Side-chain changes in a minibinder against the S1/P1 nuclease of Microbulbifer celer

The site on this nuclease posed a mixed chemical problem: its mostly helical surface interleaved aliphatic and aromatic patches with acidic and basic side chains. A binder had to cover the nonpolar areas without stranding nearby charges. Nothing was measured, and all structures and binding outcomes were computational predictions.

Target sequence: NSPDLVEHDNITQSQVAKFSVPLQCVLQAIHHYRARLADGRLSERERGEALLFLTHFVEDLHQPMHAGLREDRGGNDVAVTFFGEETNLHALWDTQLPERFINDWQVYAAQQPANITGSEQADWVASTPIEWLAESHGFAHNNAYVLRRELGQEYLEANRPVVEQRLRQGGVRLAAVIERALSKAD

Starting binder sequence: MELTDEEYEAFRDSFAEDYDSSPDSLESVIDKLEKLFQEIKEVGDFDNTVSFAFALWFLIRRNSGYF

A model of the two together, with the target as the first chain:
């Protein structure tokens, strides 16, 4: 029984409060910095700062364990091993899991645009930050949380596609946020 | 519930702490973003904006060290 995971089509503000990170603050921060990025009266430095924080927050919503259970602090309290090395489920998704298959982050990031279809772009930009949060919660529930303590090749193979999808979705959605802000600045 | 200006400043300061031991200072990253933002404003093409977004993601990842 997984009693604390949120099902669904819509996540209300009260349901957001159940997550391990104060995700209401992240959603409000995205709203705030979108507005600052679009504000042509602000200095270029202030808009650059807005862009920095938007990048952080959008990517935060695409890490499934940031929408994990409050009770275990998004998996920080779930001790696991990954290929024999001690870690926790949260740190695993922040670091060890992506680093298992990404050796050069600059090269990896540069390759992502070519791996995204026009259909995927259209689908992914037709969404909102609360929906991105709900997606991450779903991935945490359905994919990240497991009953096994000792994780290795099977976990990697099952979850590498999730990491890659979320990184691509995060990048495309950030691009959409940027473009919409630039359109309104006119 | 809306965040106050003080709550946003505290949030911003928390991110600044992530950059204390990073390869680039927070201020240096912001300097780069100013320049890159000017470039993307001039191009105005969604495919280029997507490429720019992934370059931003790399820059942030390099400095924070996490997803």
């Amino acid at each position: 029984n997984s009693p604390d995971l949120v099902e669904h089509d819509n996540i209300t503000q009260s349901q957001v409060a159940k997550f391990s990170v104060p995700l209401q603050c992240v959603l409000q921060a995205i709203h705030h910095y979108r507005a600052r990025l679009a504000d042509g009266r602000l200095s270029e430095r202030e808009r650059g700062e807005a862009l920095l924080f938007l990048t952080h927050f959008v990517e935060d919503l695409h890490q499934p364990m940031h929408a994990g259970l409050r009770e275990d602090r998004g998996g920080n309290d779930v001790a696991v091993t990954f290929f024999g090395e001690e870690t926790n489920l949260h740190a695993l998704w922040d670091t060890q899991l992506p680093e298992r298959f990404i050796n050069d982050w600059q090269v990896y990031a540069a390759q992502q645009p070519a791996n995204i279809t026009g259909s995927e772009q259209a689908d992914w930009v037709a969404s909102t930050p609360i929906e991105w949060l709900a997606e991450s919660h779903g991935f945490a529930h359905n994919n990240a949380y497991v009953l096994r303590r000792e994780l290795g090749q099977e976990y990697l193979e099952a979850n590498r596609p999730v990491v890659e999808q979320r990184l691509r979705q995060g990048g495309v959605r950030l691009a959409a946020v940027i473009e919409r802000a630039l359109s309104k600045a006119d | 519930m809306e965040l106050t200006d003080e709550e946003y400043e505290a949030f911003r300061d928390s991110f600044a702490e992530d950059y204390d031991s990073s390869p680039d200072s927070l201020e240096s990253v912001i300097d780069k973003l100013e320049k890159l933002f000017q470039e993307i404003k001039e191009v105005g093409d969604f495919d280029n904006t997507v490429s720019f977004a992934f370059a931003l993601w790399f820059l942030i990842r390099r400095n924070s060290g996490y997803f």

The 67-residue binder met the target with three helices. Mutations refer to binder positions, and each variant was built from and compared with the baseline, the best design up to that point.

1. For R61->F, the predicted binding outlook was positive. In helix 3, the arginine had formed a salt bridge with target E99 and a hydrogen bond to the backbone of target D94, while lying against target W105. Phenylalanine kept only the tryptophan contact. An aromatic neighbor may have suited W105 better than a flexible cation that is costly to desolvate. This variant became the baseline.

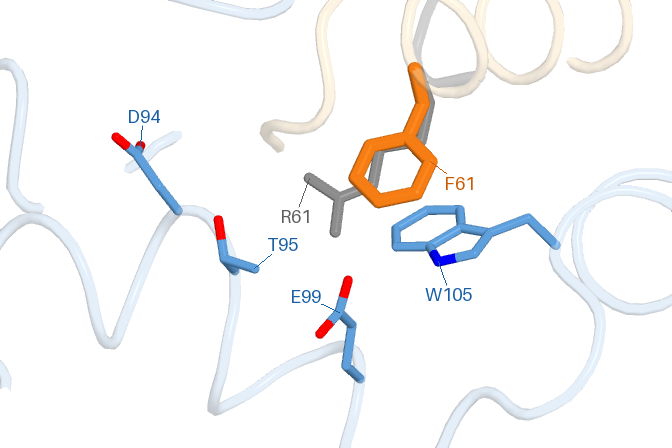
R61->F beside target D94, E99 and W105, with the old side chain gray, the new one orange and target residues blue. In every panel, a dashed line is a polar contact in that particular model; the text goes by what most predictions agree on, which may be fewer bonds.

2. The D47->L/S51->Y variant was predicted to bind the target far less strongly than the baseline. The original helix 3 residues had only grazed target Q121 and P113, respectively, and the variant could not be placed reliably. The added bulk may have crowded this edge, but neither mutation could be blamed individually.

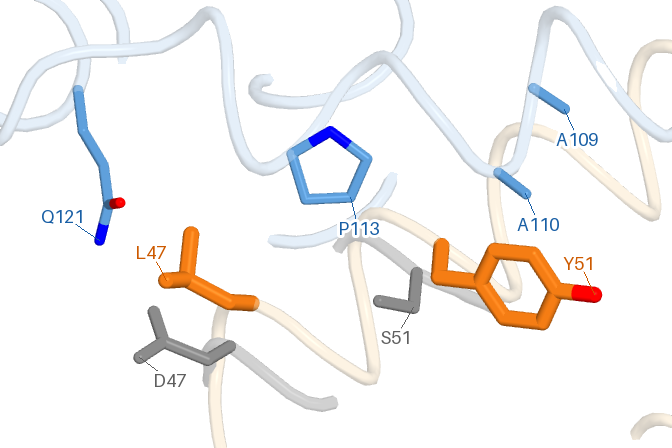
D47->L/S51->Y with target A109, A110, P113 and Q121.

3. If tested, E34->H was expected to come out behind the baseline. In helix 2, the glutamate had sat close to the like charge of target E44, whereas histidine hydrogen-bonded to that residue's side chain and backbone. These apparently favorable changes did not explain the result, although binder L33, I40 and Y66 lost contacts elsewhere.

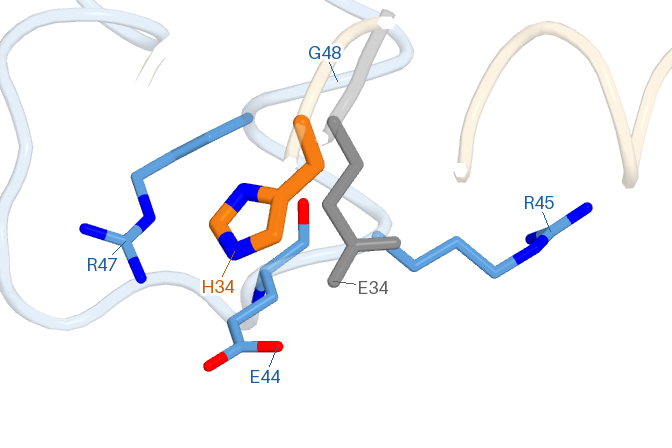
E34->H with target E44, R45, R47 and G48.

4. The D45->E variant was predicted to lose affinity. The aspartate, in the loop before helix 3, had been marginally in contact with target E179, and glutamate found no stable partner. The binder shifted, separating its L3, F15 and L33 from target C25, F57 and L51, respectively. The longer side chain may have disturbed the loop and thus the seating of the helices.

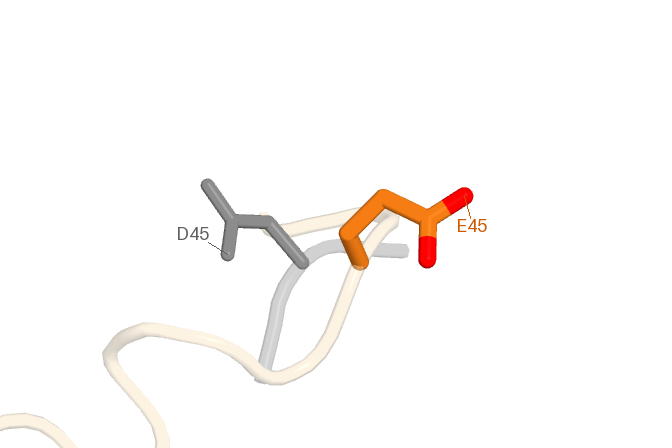
D45->E with the old binder superposed on the new pose and no target residue near enough to draw.

5. The computed outlook for F46->G was negative. At the start of helix 3, the ring had covered target Q121, V125, A175, A176 and E179; glycine merely brushed E179. Uncovering this patch was the likely cost, perhaps compounded by glycine's weak helix propensity.

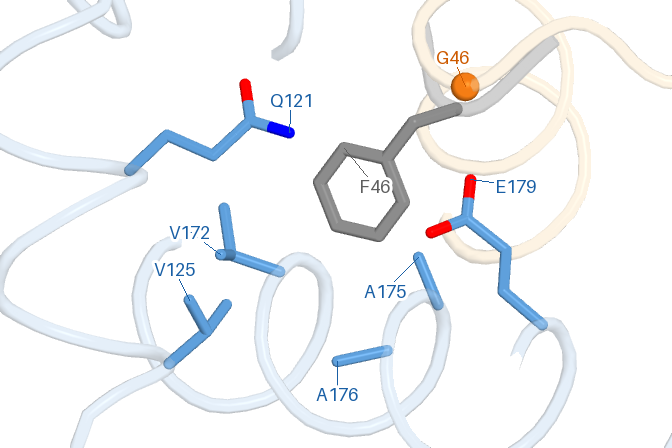
F46->G with target Q121, V125, A175, A176 and E179.

6. With R12->D, modelled binding to the target was far weaker than the baseline's. The helix 1 arginine had paired with target E49 and rested against target F53, despite the nearby positive charge of target R45. No dependable binding mode emerged for the variant. Aspartate presumably replaced attraction to E49 with repulsion and was too short to cover F53.

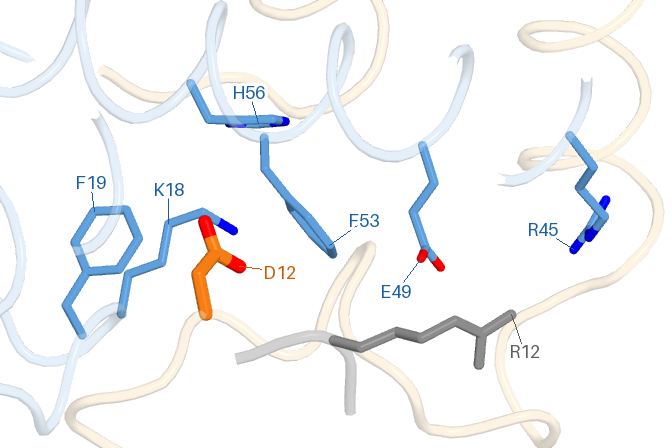
R12->D, superposed on the earlier design's pose, with target R45, E49 and F53.

7. F37->K was expected to fall behind the baseline. The helix 2 phenylalanine had nestled among target L37, L51 and L182. Lysine retained only L182 of that group and brought its charge close to target R47. A leucine cluster bordered by arginine was plausibly a poor home for a cation.

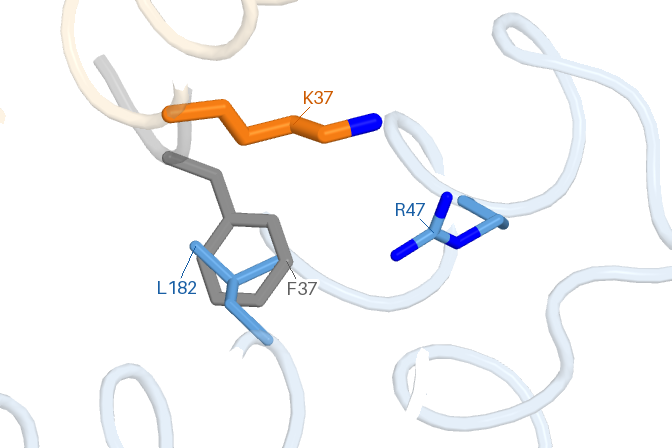
F37->K with target R47 and L182, the old binder superposed on the new pose.

8. A loss of affinity was predicted for Y19->S/E27->D/V29->M. Serine gave up the helix 1 tyrosine's hydrogen bond to target H56. In helix 2, aspartate formed a salt bridge with target R45 and methionine settled against target L52, both replacing marginal contacts. Losing the tyrosine may have outweighed these gains, but the mutations were not separated.

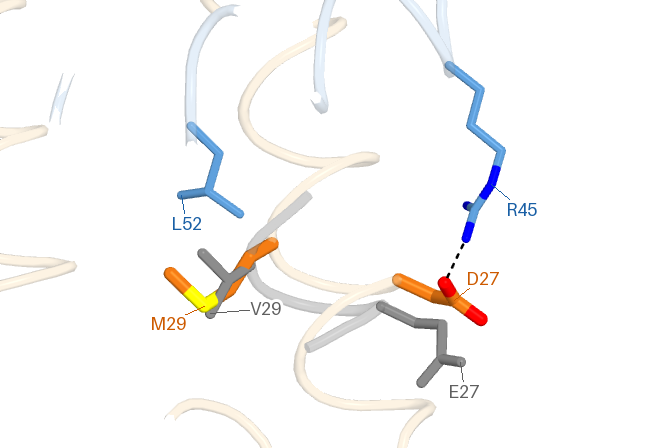
E27->D/V29->M with target R45 and L52.

9. For Y8->M, the predicted outlook was unfavorable. Methionine preserved the helix 1 tyrosine's contacts with target H32 and Y33 but could not reproduce its hydrogen bond to H32. A rigid ring bearing a hydroxyl probably matched these polar aromatics better than a flexible thioether.

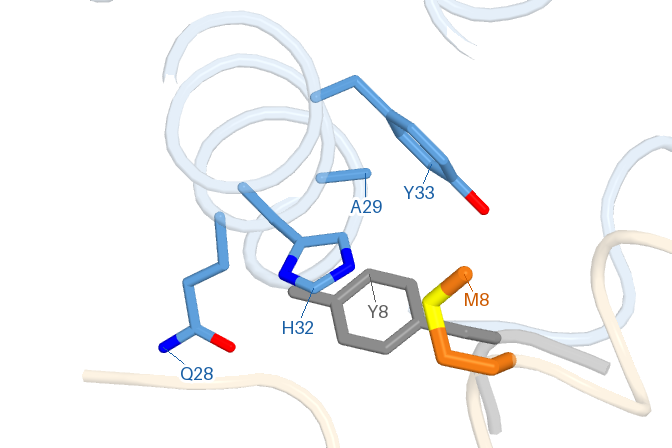
Y8->M with target Q28, A29, H32 and Y33.

10. The L33->F/N48->V variant was computed to bind more strongly than the baseline. In helix 2, phenylalanine kept the leucine's contacts with target L51 and L52 and also reached target T55. Position 48 in helix 3 had no persistent partner before or after. Elsewhere, binder D31 and E34 gained salt bridges to target R45. Fuller coverage by the ring was a plausible explanation, though an indirect contribution from valine could not be excluded. Both mutations entered the baseline.

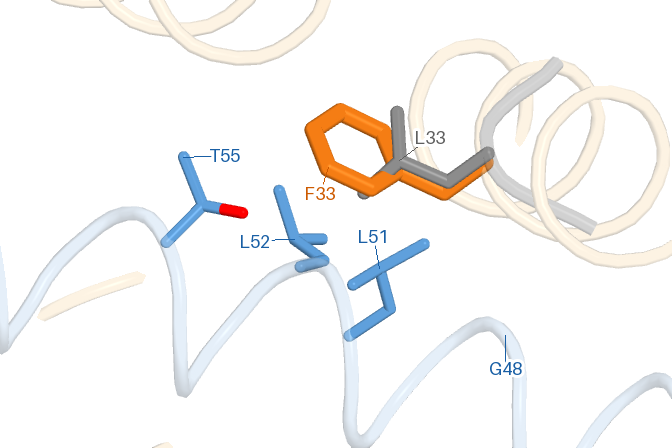
L33->F with target G48, L51, L52 and T55.

11. In a test, L26->V/F33->M/F61->M was expected to finish far behind the baseline. Valine lost the faint contact that binder L26 had made with target L52. M33 still met target L51 and L52 but exchanged T55 for G48, and M61 remained against target W105. Replacing rigid rings with flexible chains may have loosened the fit, although the modest contact changes did not account for so large a drop.

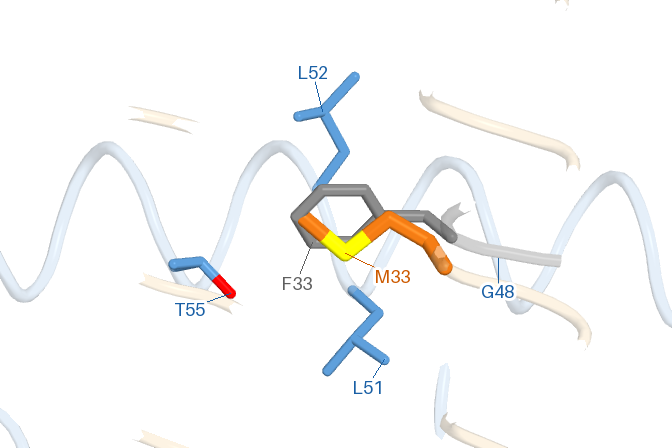
F33->M with target G48, L51, L52 and T55.

12. The L3->V/Y8->E/F46->G variant was predicted to give up affinity. In the N-terminal loop, valine kept target Q28 and traded target C25 for H32. E8 left target H32, hydrogen-bonded to target Y33 and paired with target R36, but approached the like charge of target E49. G46 again vacated the patch around target A175. That mutation had been unfavorable alone and probably contributed here.

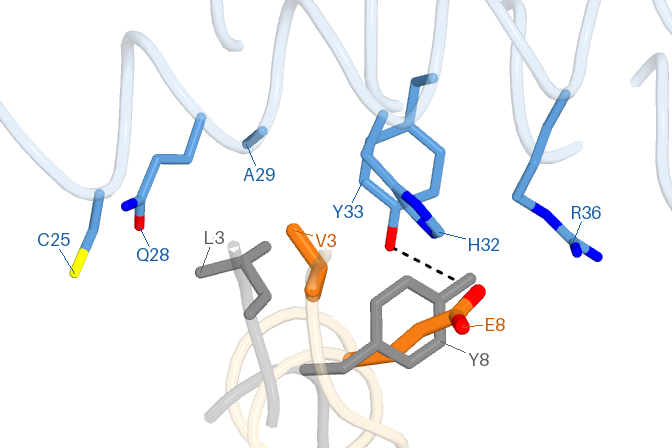
L3->V/Y8->E with target C25, Q28, H32, Y33 and R36.

13. For L3->V alone, the modelled outlook was neutral. The shorter side chain left target C25 and Q28 and lay against target Q24. This terminal position seemed tolerant, which pointed to the other mutations as the source of the preceding variant's deficit. The baseline kept leucine.

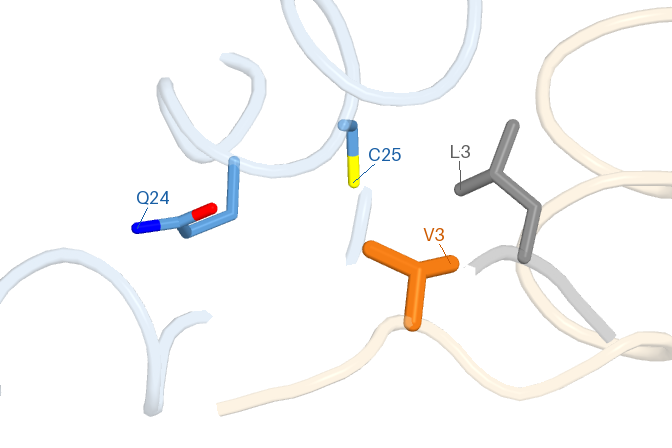
L3->V with target Q24 and C25, the old binder superposed on the new pose.

14. Binding of D47->K/W57->I/Y66->D to the target was predicted to be stronger than the baseline's. Like the aspartate before it, K47 only skimmed target Q121. In helix 3, tryptophan had hydrogen-bonded to target E59 and touched target W105, A109 and L167; isoleucine stayed against E59 without that bond and reached target L174. In the C-terminal loop, D66 remained beside target D94, now with a like charge, and added a hydrogen bond to target T95. A smaller residue at 57 may have let the helix seat more comfortably, but no mutation was isolated. All three were carried forward.

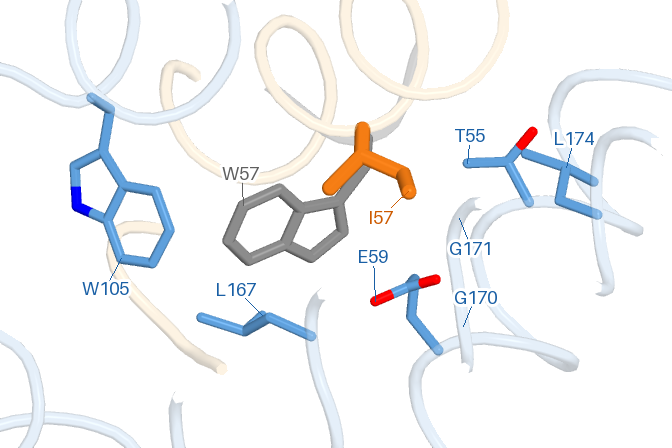
W57->I with target E59, W105, L167 and L174.

15. F54->N/L56->M was expected to come out about level with the baseline. In helix 3, phenylalanine had spanned target A109, Q112, P113, I116, L167, R168 and G171, of which asparagine retained only A109. Methionine kept the leucine's contact with target L51 but lost L174. The contacts did not explain why shedding so much packing cost so little. Neither mutation was adopted.

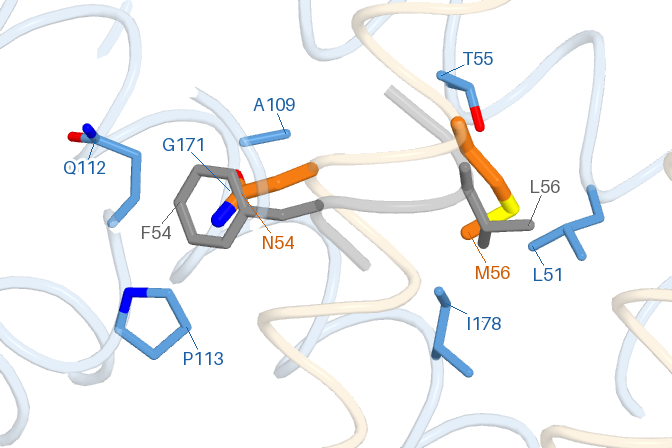
F54->N/L56->M with target L51, A109, Q112, P113 and G171.

16. The F11->Y variant was predicted to keep roughly the baseline's affinity. The helix 1 ring remained against target F57 but lost target V21, and its new hydroxyl formed no hydrogen bond with the target. Either aromatic residue appeared adequate, and phenylalanine was retained.

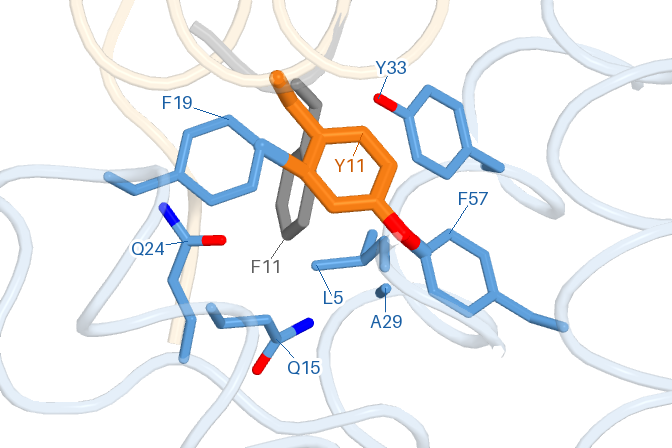
F11->Y with target F19, A29, Y33 and F57.

The best design overall was variant 14, carrying L33->F/D47->K/N48->V/W57->I/R61->F/Y66->D. It was predicted to bind far better than the starting design, with a confidently modelled interface.

Final binder sequence: MELTDEEYEAFRDSFAEDYDSSPDSLESVIDKFEKLFQEIKEVGDFKVTVSFAFALIFLIFRNSGDF

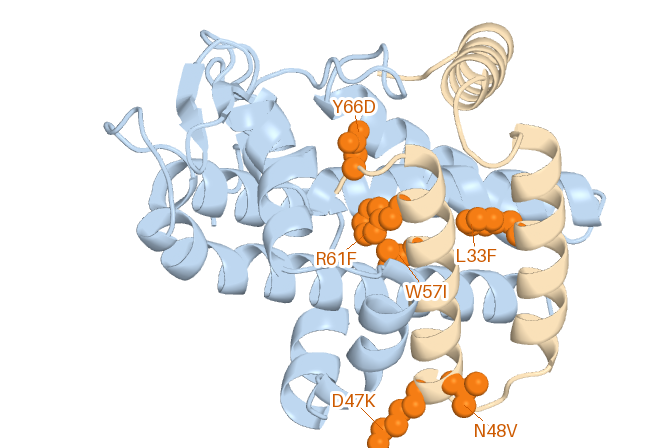
The final complex, with the target pale blue, the binder pale orange and side chains differing from the start as orange spheres.

The predictions favored aromatic coverage of the target's nonpolar patches: binder F37 in the L37/L51/L182 cluster, binder F46 over V125, A175 and A176, and binder F61 against W105. They also favored binder R12 paired with target E49, and binder Y8 beside target H32 and Y33. Support for binder F33 over target L51, L52 and T55, for a compact aliphatic residue at 57 and for the hydrogen-bonding Y19 came only from combined mutations. Acidic binder residues 27, 31 and 34 met target R45 in the final model, while binder F15 and F67 made extensive contacts but were never varied.

Binder positions 3 and 11 accepted conservative changes, as did 54 and 56 when changed together to N and M. The predictions argued against an acid at 12, a cation at 37, glycine at 46, methionine at 8, histidine at 34, a longer acid at 45, and added bulk at 47 and 51 together.